User: The target is a STAS domain-containing protein.

Target sequence: MVLVFDRLGENGVGSKETISGLFIKGFQESAIMQLERLAPGHFSLNGIVNFDNAVEVESEGRKLLEKDISPDGVLKVSLGNLLKGDSSTLSVCLSWIRLAQDKGGHLCLSDMPEELAALAKVCGIAPILQENSCS

Starting nanobody sequence: QVQLVESGGGLVQAGGSLRLSCAASGIIFSKINMGWYRQAPGKERELVAGIRSGGSNTYYADSVKGRFTISRDNAKNTVYLQMNSLKPEDTAVYYCAALPDFFSDDYYWGQGTQVTVSS

A model of the two together, with the target as the first chain:
Amino acid sequence: MVLVFDRLGENGVGSKETISGLFIKGFQESAIMQLERLAPGHFSLNGIVNFDNAVEVESEGRKLLEKDISPDGVLKVSLGNLLKGDSSTLSVCLSWIRLAQDKGGHLCLSDMPEELAALAKVCGIAPILQENSCS
Amino acid sequence: QVQLVESGGGLVQAGGSLRLSCAASGIIFSKINMGWYRQAPGKERELVAGIRSGGSNTYYADSVKGRFTISRDNAKNTVYLQMNSLKPEDTAVYYCAALPDFFSDDYYWGQGTQVTVSS
């Protein structure tokens, strides 16, 4: 409750302007966090990936990854620059792992945030992600 | 009680530089991801730069890559945005944000600081 009075409260404490105490609804998160190609076969998934943008992130990332997929090749995707996510983040990653496999290649993940790794355990997909961890 | 206090905004000519600061209190700063957002009149607030709690993992929007640098000083509970080669398009209110929970839509926001870039 206290966190909802941004415009009526003290500086910084009153920065949350909604009943929920958060500004999220009035300020949509743009899909500014995208899969970035750092070098051939090396990518970083950056920023925020959640239910609001997962379809777009998957679709745009798919186009980028397809250019580097080769039979018996390995694509590397770092997750270390993720700031926020949810179960849809895991779904996007699994979709890209499948994409690489369908084309005869392999996609591995590195630098998974602890929060996302814990979610993967709860969702029962930790073994799949471990199998596809970069080594 | 969480408080985020931005400073360092102002009027600057195109090509100039500004350094924004955000002092945080009421949180375990060293464990919290931080970000800078901006909002121009009539536009949605957008993430400009982000930095994970470990301090070495950073993100930048394409429009600011190579010009802006986010950093943090955990000893001072402060996050910075060094803004170089400023363009009129960078004119906005800049907001510091704390992202305390990776999964929730919960954010803590500062009151914002105005940056105006004149041609």

Expert: All structures and outcomes here are computed predictions, with no experimental testing behind them.

User: What happens when the first round changes binder arginine 52 to glutamate and leucine 99 to glutamate?

Expert: Arg52, in CDR2, forms a salt bridge with target Glu115, hydrogen-bonds to the Leu82 backbone and touches Pro113. Binder Leu99, in CDR3, rests against target Lys84. The variant scores below the starting design, which remains the reference. No reliable binding position emerges. Repulsion from target Glu115 is plausible, but either mutation could be responsible.

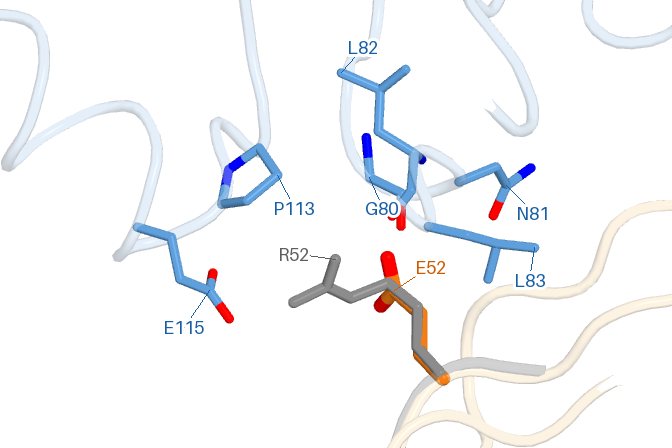
Arginine 52 to glutamate, overlaid on the earlier pose near target Leu82, Pro113 and Glu115, with the old side chain gray, the new orange and target residues blue. Only one of the repeated predictions is pictured each time, with dashes for its possible hydrogen bonds; the description keeps to bonds found in a majority of the models.

User: What about aspartate 105 to serine with aspartate 106 to asparagine?

Expert: In CDR3, Asp105 has no steady partner and Asp106 only grazes target Ile24 and Lys84. The pair scores about level with the reference and is dropped. Ser105 stays free, and Asn106 brushes target Phe23. The binder shifts, its Trp109 reaching target Phe27 and its Arg52 leaving target Pro113. Both mutated positions seem peripheral in this pose.

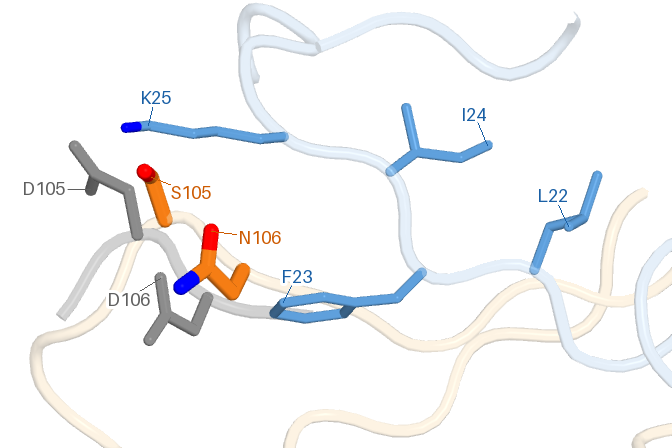
Aspartate 105 to serine and aspartate 106 to asparagine, with target Phe23 and Ile24.

User: And asparagine 33 to aspartate with tyrosine 59 to aspartate?

Expert: Asn33, in CDR1, hydrogen-bonds to the target's Leu83 backbone. Tyr59, in CDR2, bonds to the target's Ile32 backbone and lies against Met33 and Asn46. This round scores below the reference, and the binder's placement is uncertain. Carboxylates probably suit this partly nonpolar surface poorly, though their separate effects are unknown.

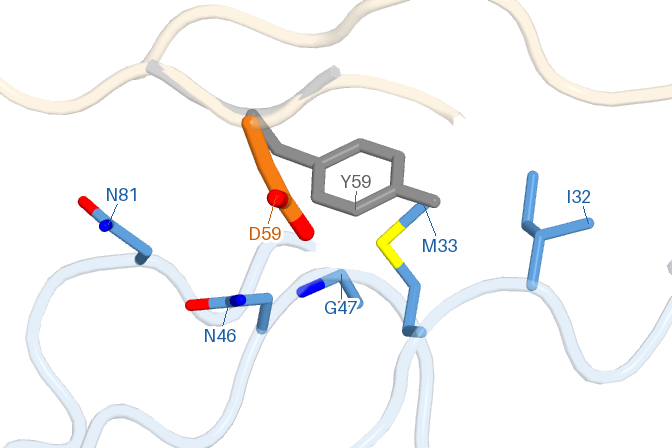
Tyrosine 59 to aspartate, overlaid on the earlier pose near target Ile32, Met33 and Asn46.

User: How does phenylalanine 103 to glycine fare?

Expert: This CDR3 ring contacts target Gly85, Asp86, Glu115 and Leu119. Without it the design scores about the same, so the reference stands. Gly103 makes a backbone hydrogen bond with target Gly85. The pose moves, bringing binder Arg52 and Tyr59 against target Leu83 and breaking binder Thr58's bond to target Asn81. The gains may offset the losses.

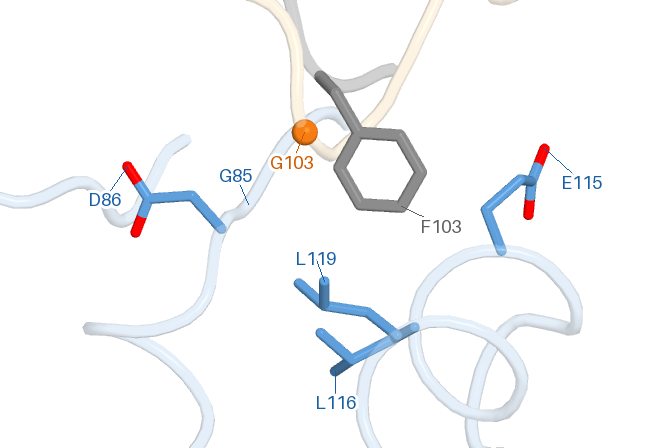
Phenylalanine 103 to glycine, with target Gly85, Asp86, Glu115 and Leu119.

User: What does tyrosine 59 to valine do?

Expert: Tyr59 touches target Met33 and Asn46 and bonds to the Ile32 backbone. Valine scores far above the reference and is carried forward. In a shifted pose, it nestles among target Ile32, Asn46, Asn81 and Leu83. Binder Ala61 and Leu99 reach target Ala31 and Leu83 respectively, while binder Leu47 leaves target Ile48. A compact nonpolar side chain probably lets the surfaces settle together, outweighing the lost hydrogen bond.

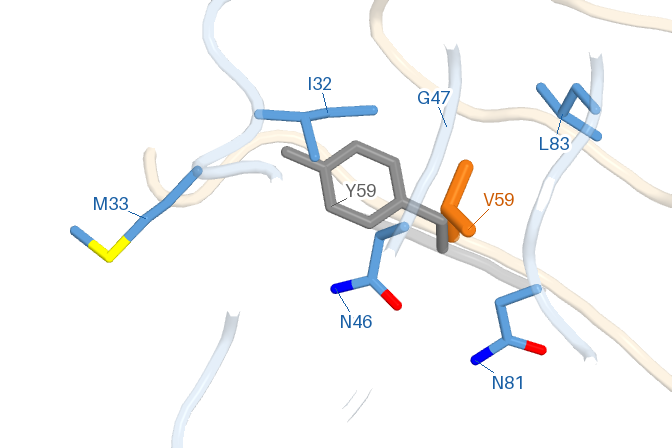
Tyrosine 59 to valine, with target Ile32, Asn46, Asn81 and Leu83.

User: What about phenylalanine 102 to isoleucine?

Expert: Phe102, in CDR3, sits between the target's Leu82 to Gly85 loop and its Pro113, Glu115 and Leu116, with a backbone bond to Gly85. Isoleucine scores far below the reference. No dependable pose results, perhaps because a branched chain cannot fill the space of a flat ring.

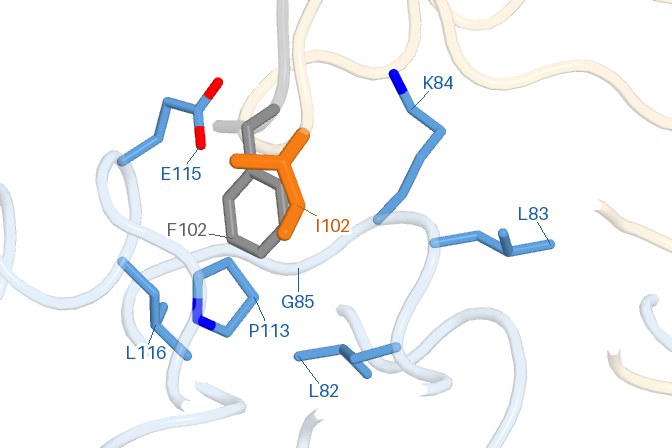
Phenylalanine 102 to isoleucine, with target Leu82 to Gly85, Pro113 and Leu116.

User: And tyrosine 107 to proline?

Expert: Tyr107, in CDR3, leans on target Lys84. The mutation scores below the reference. Pro107 finds no lasting partner, and the binder shifts. Its Val59 trades target Asn81 for Gly47, its Arg45 leaves target Phe27, and its Asp101 loses a backbone bond to target Lys84. Proline may distort the loop as well as removing the ring.

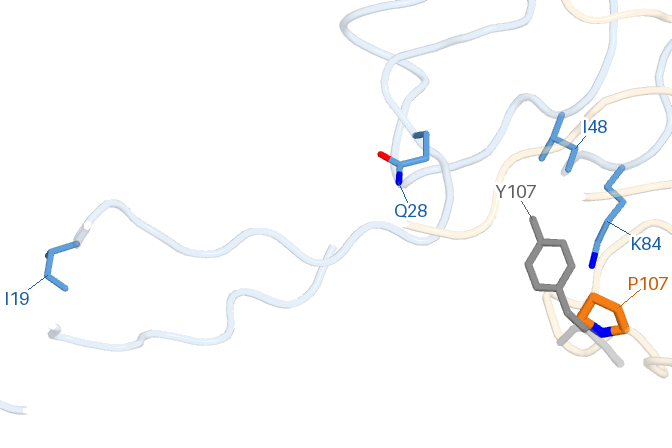
Tyrosine 107 to proline, with target Ile48 and Lys84.

User: How about phenylalanine 102 to valine?

Expert: Phe102 bridges the target's Leu82 to Gly85 loop and the helix bearing Leu116. With valine, the design scores far below the reference and cannot be placed reliably. As with isoleucine, the side chain is probably too small and differently shaped to span this site.

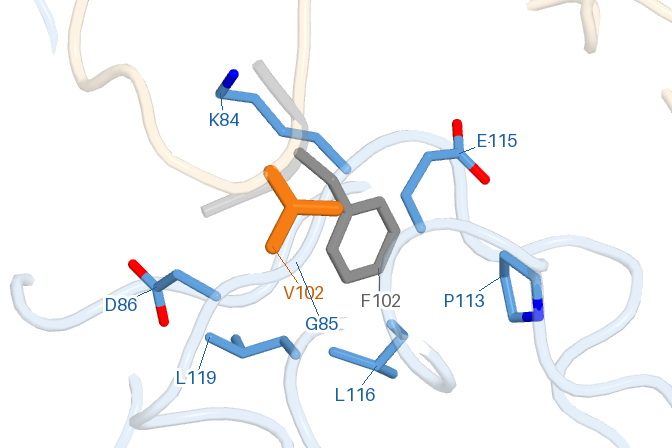
Phenylalanine 102 to valine, with target Lys84, Gly85, Pro113 and Leu116.

User: What comes of aspartate 101 to asparagine with phenylalanine 102 to tryptophan?

Expert: The backbone of Asp101, in CDR3, bonds to target Lys84, while Phe102 fills the site beside it. Together the mutations score below the reference. Asn101 preserves the bond. Trp102 hydrogen-bonds to target Lys84 and Gly85 and keeps most of the packing, but misses Leu116, and binder Leu99 leaves target Leu83. The larger ring may sit awkwardly in this version of the loop, though neither mutation is isolated.

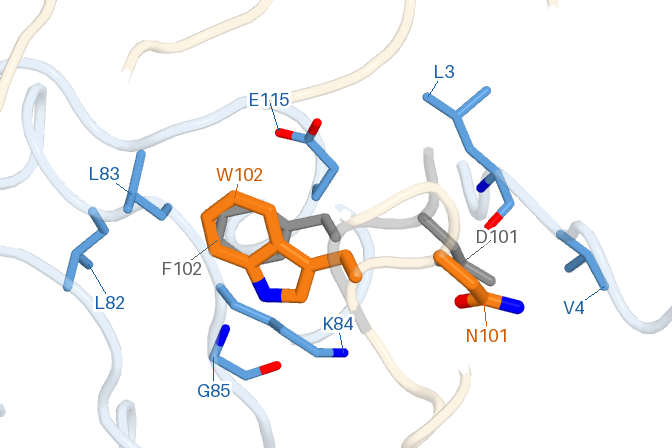
Aspartate 101 to asparagine and phenylalanine 102 to tryptophan, with target Leu82 to Gly85 and Glu115.

User: And aspartate 105 to leucine with aspartate 106 to threonine?

Expert: In the current reference, Asp105 lies near the like charge of target Asp52, and Asp106 forms a salt bridge with target Lys16. This pair scores below the reference. Leu105 merely skims target Glu17 and Gly21, and Thr106 target Glu17 and Lys84. Binder Asn57, Val59 and Tyr107 gain contacts, while Ala61 and Leu99 lose theirs. These mixed changes give no clear cause.

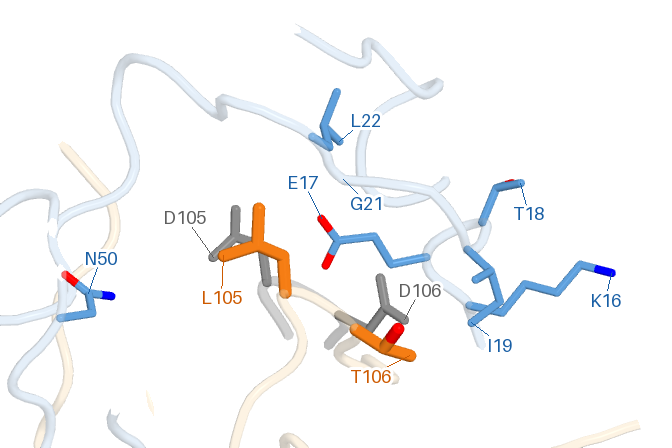
Aspartate 105 to leucine and aspartate 106 to threonine, with target Lys16, Glu17 and Gly21.

User: What about arginine 52 to leucine with tyrosine 107 to lysine?

Expert: Arg52 engages target Leu82, Pro113 and Glu115, and Tyr107 touches target Lys84. The result scores below the reference. Leu52 meets target Leu83, Lys107 holds nothing steadily, and a shift costs binder Arg45, Asn57 and Ala61 contacts. Leucine cannot replace arginine's polar bonds, and lysine may be repelled by target Lys84; either could matter.

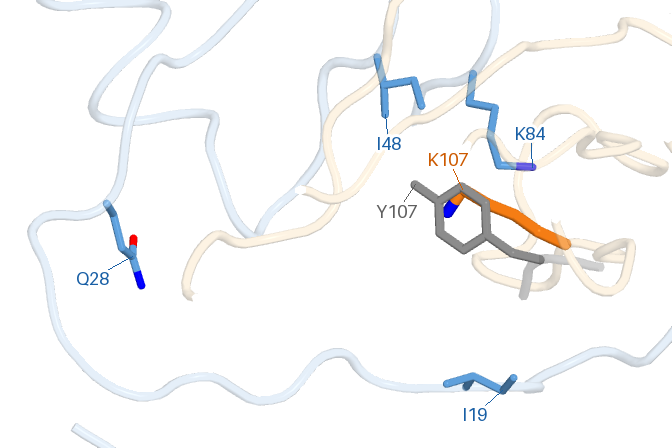
Tyrosine 107 to lysine, with target Ile48 and Lys84.

User: And arginine 52 to tryptophan, alone?

Expert: Arg52 links the target's Leu82 backbone to its Glu115. Tryptophan scores far below the reference, with no trustworthy pose. This single mutation suggests that the site prefers a flexible, positive hydrogen-bond donor to a rigid, bulky ring.

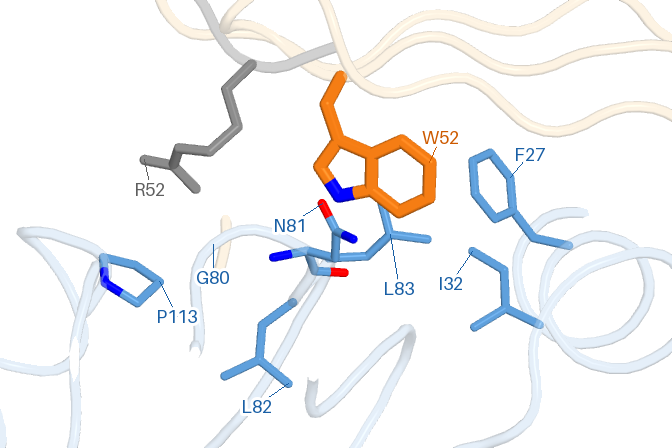
Arginine 52 to tryptophan, with target Leu82, Leu83 and Pro113.

User: How does phenylalanine 102 to tyrosine do?

Expert: Phe102's neighbours include the nonpolar target residues Leu82, Pro113 and Leu116. Tyrosine scores far below the reference. The ring keeps most partners in a shifted pose but loses target Leu82, and its backbone bond moves from Gly85 to Lys84. Binder Leu99 leaves target Leu83, while binder Tyr107 gains target Phe23. The added hydroxyl may be hard to accommodate in a snug, greasy site.

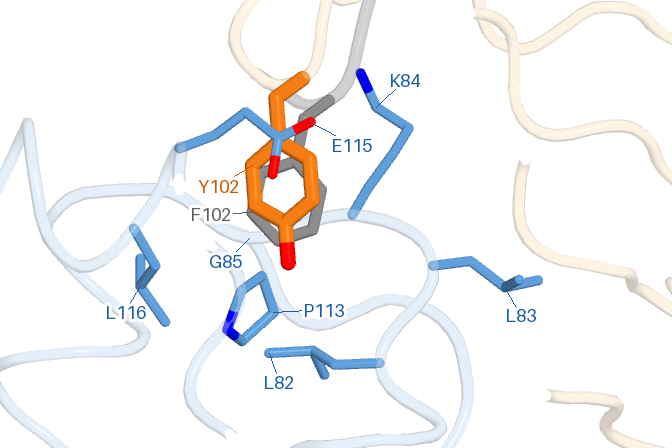
Phenylalanine 102 to tyrosine, with target Leu82 to Gly85, Pro113 and Leu116.

User: What about asparagine 33 to tryptophan with phenylalanine 102 to threonine?

Expert: Asn33 bonds to the target's Leu83 backbone, and Phe102 lies along the same loop. This variant scores far below the reference, and its placement is unresolved. Losing the ring could suffice, judging by valine and isoleucine, but tryptophan may also crowd the interface.

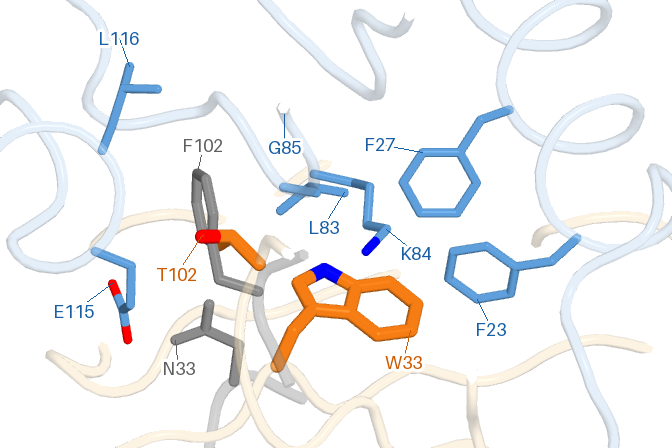
Asparagine 33 to tryptophan and phenylalanine 102 to threonine, with target Leu83, Lys84 and Leu116.

User: And asparagine 33 to threonine with glycine 50 to glutamine?

Expert: Both face target Leu83: Asn33 bonds to its backbone, and Gly50, in CDR2, just brushes it. The round scores far below the reference, with no convincing binding arrangement. Threonine may be too short for the bond, or glutamine too large for the gap.

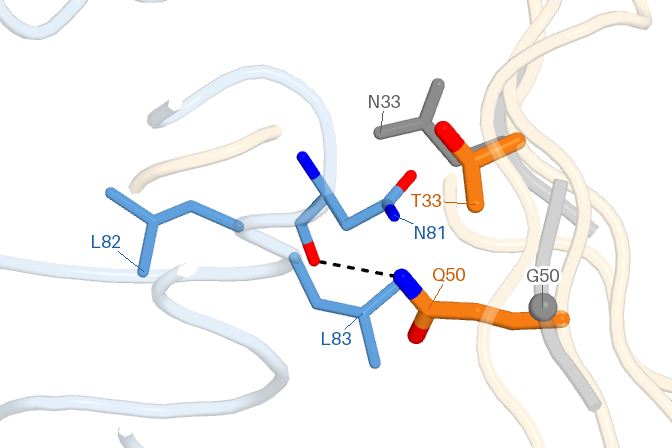
Asparagine 33 to threonine and glycine 50 to glutamine, with target Asn81, Leu82 and Leu83.

User: What happens with phenylalanine 102 to tryptophan and phenylalanine 103 to glycine?

Expert: Phe102 occupies the site between target Leu82 and Leu116, while Phe103 touches target Asp86, Glu115 and Leu119. The combination scores above the reference and replaces it. Trp102 retains all the old ring's packing partners, including target Leu116, and hydrogen-bonds to the Leu83 backbone. Gly103 bonds backbone to backbone with target Gly85. Binder Asn33 gains a bond to target Glu115, and binder Asp105 leaves target Asp52 and bonds to Ser20.

Glycine alone makes little difference in the starting design, and tryptophan with Asn101 and Phe103 scores below its reference. The mutations may therefore cooperate, with glycine giving the larger ring freedom to settle.

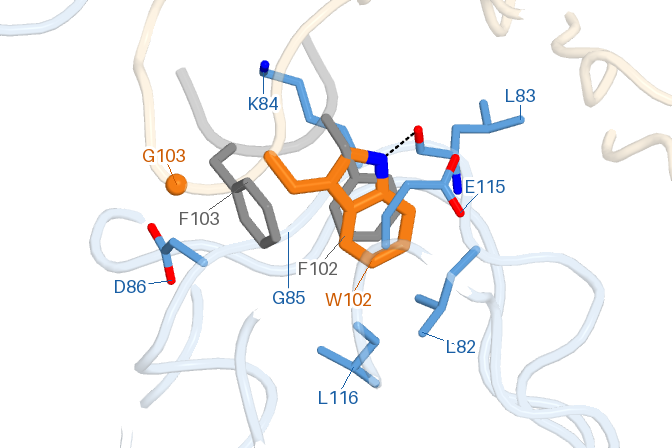
Phenylalanine 102 to tryptophan and phenylalanine 103 to glycine, with target Leu82 to Asp86, Glu115 and Leu116.

User: What about arginine 52 to histidine with glycine 103 to phenylalanine?

Expert: Arg52 holds target Leu82 and Glu115, and Gly103 bonds to target Gly85. This design scores far below the new reference. His52 keeps the bond to target Leu82 and touches Asn81 and Leu83, but forms no salt bridge. Phe103 meets target Leu119 and loses the Gly85 bond. Binder Asn33, Asn57 and Asp105 also lose hydrogen bonds. Both the missing charge and crowding beside binder Trp102 may contribute.

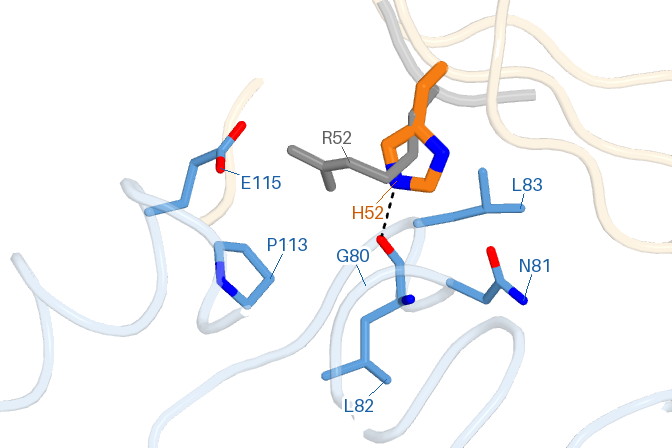
Arginine 52 to histidine, with target Asn81, Leu82, Leu83 and Glu115.

User: And aspartate 101 to asparagine with aspartate 106 to glutamate?

Expert: Both backbones bond to target Lys84, and Asp106 also forms a salt bridge with target Lys16 and a hydrogen bond with Thr18. The variant scores roughly even with the reference and is not kept. The backbone bonds survive, but the Lys16 and Thr18 links vanish, along with some packing by binder Gln3, Glu46 and Asp105. The backbone may matter more than the side chains here.

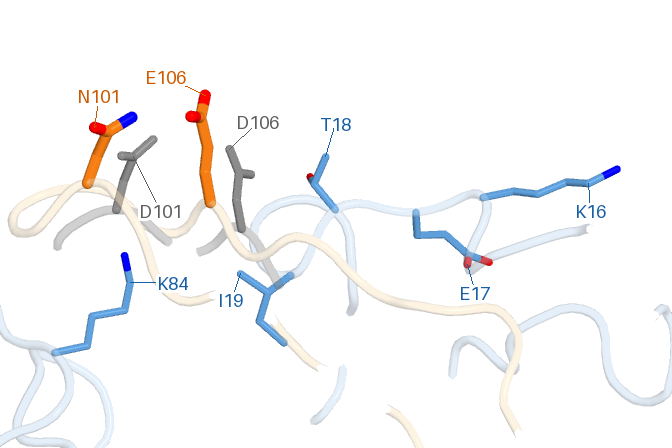
Aspartate 101 to asparagine and aspartate 106 to glutamate, with target Lys16, Thr18 and Lys84.

User: Which design is best overall?

Expert: It combines tyrosine 59 to valine, phenylalanine 102 to tryptophan and phenylalanine 103 to glycine. It scores far above the start, with a confidently predicted interface.

Final sequence: QVQLVESGGGLVQAGGSLRLSCAASGIIFSKINMGWYRQAPGKERELVAGIRSGGSNTVYADSVKGRFTISRDNAKNTVYLQMNSLKPEDTAVYYCAALPDWGSDDYYWGQGTQVTVSS

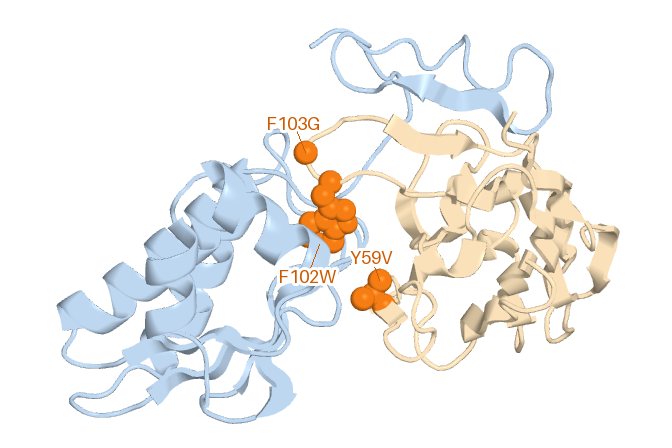
The whole final complex, with the target pale blue, the binder pale orange and side chains that differ from the start as orange spheres.

User: What does this target want from a binder?

Expert: The predictions favor a close fit around the target's Gly80 to Gly85 loop. On the binder, that means a compact nonpolar residue at 59, arginine at 52 to pair with target Glu115, and a large hydrophobic ring at 102, best as tryptophan beside Gly103. They also favor keeping binder Tyr107 and the CDR3 backbone bonds to target Lys84 and Gly85. Binder Asn33 and Gly50 look worth preserving, although that evidence comes only from paired mutations.

They disfavor small branched residues or tyrosine at 102, proline at 107 and tryptophan at 52. Less certainly, they also argue against other replacements of Arg52 and against acidic side chains at binder positions 33, 59 and 99.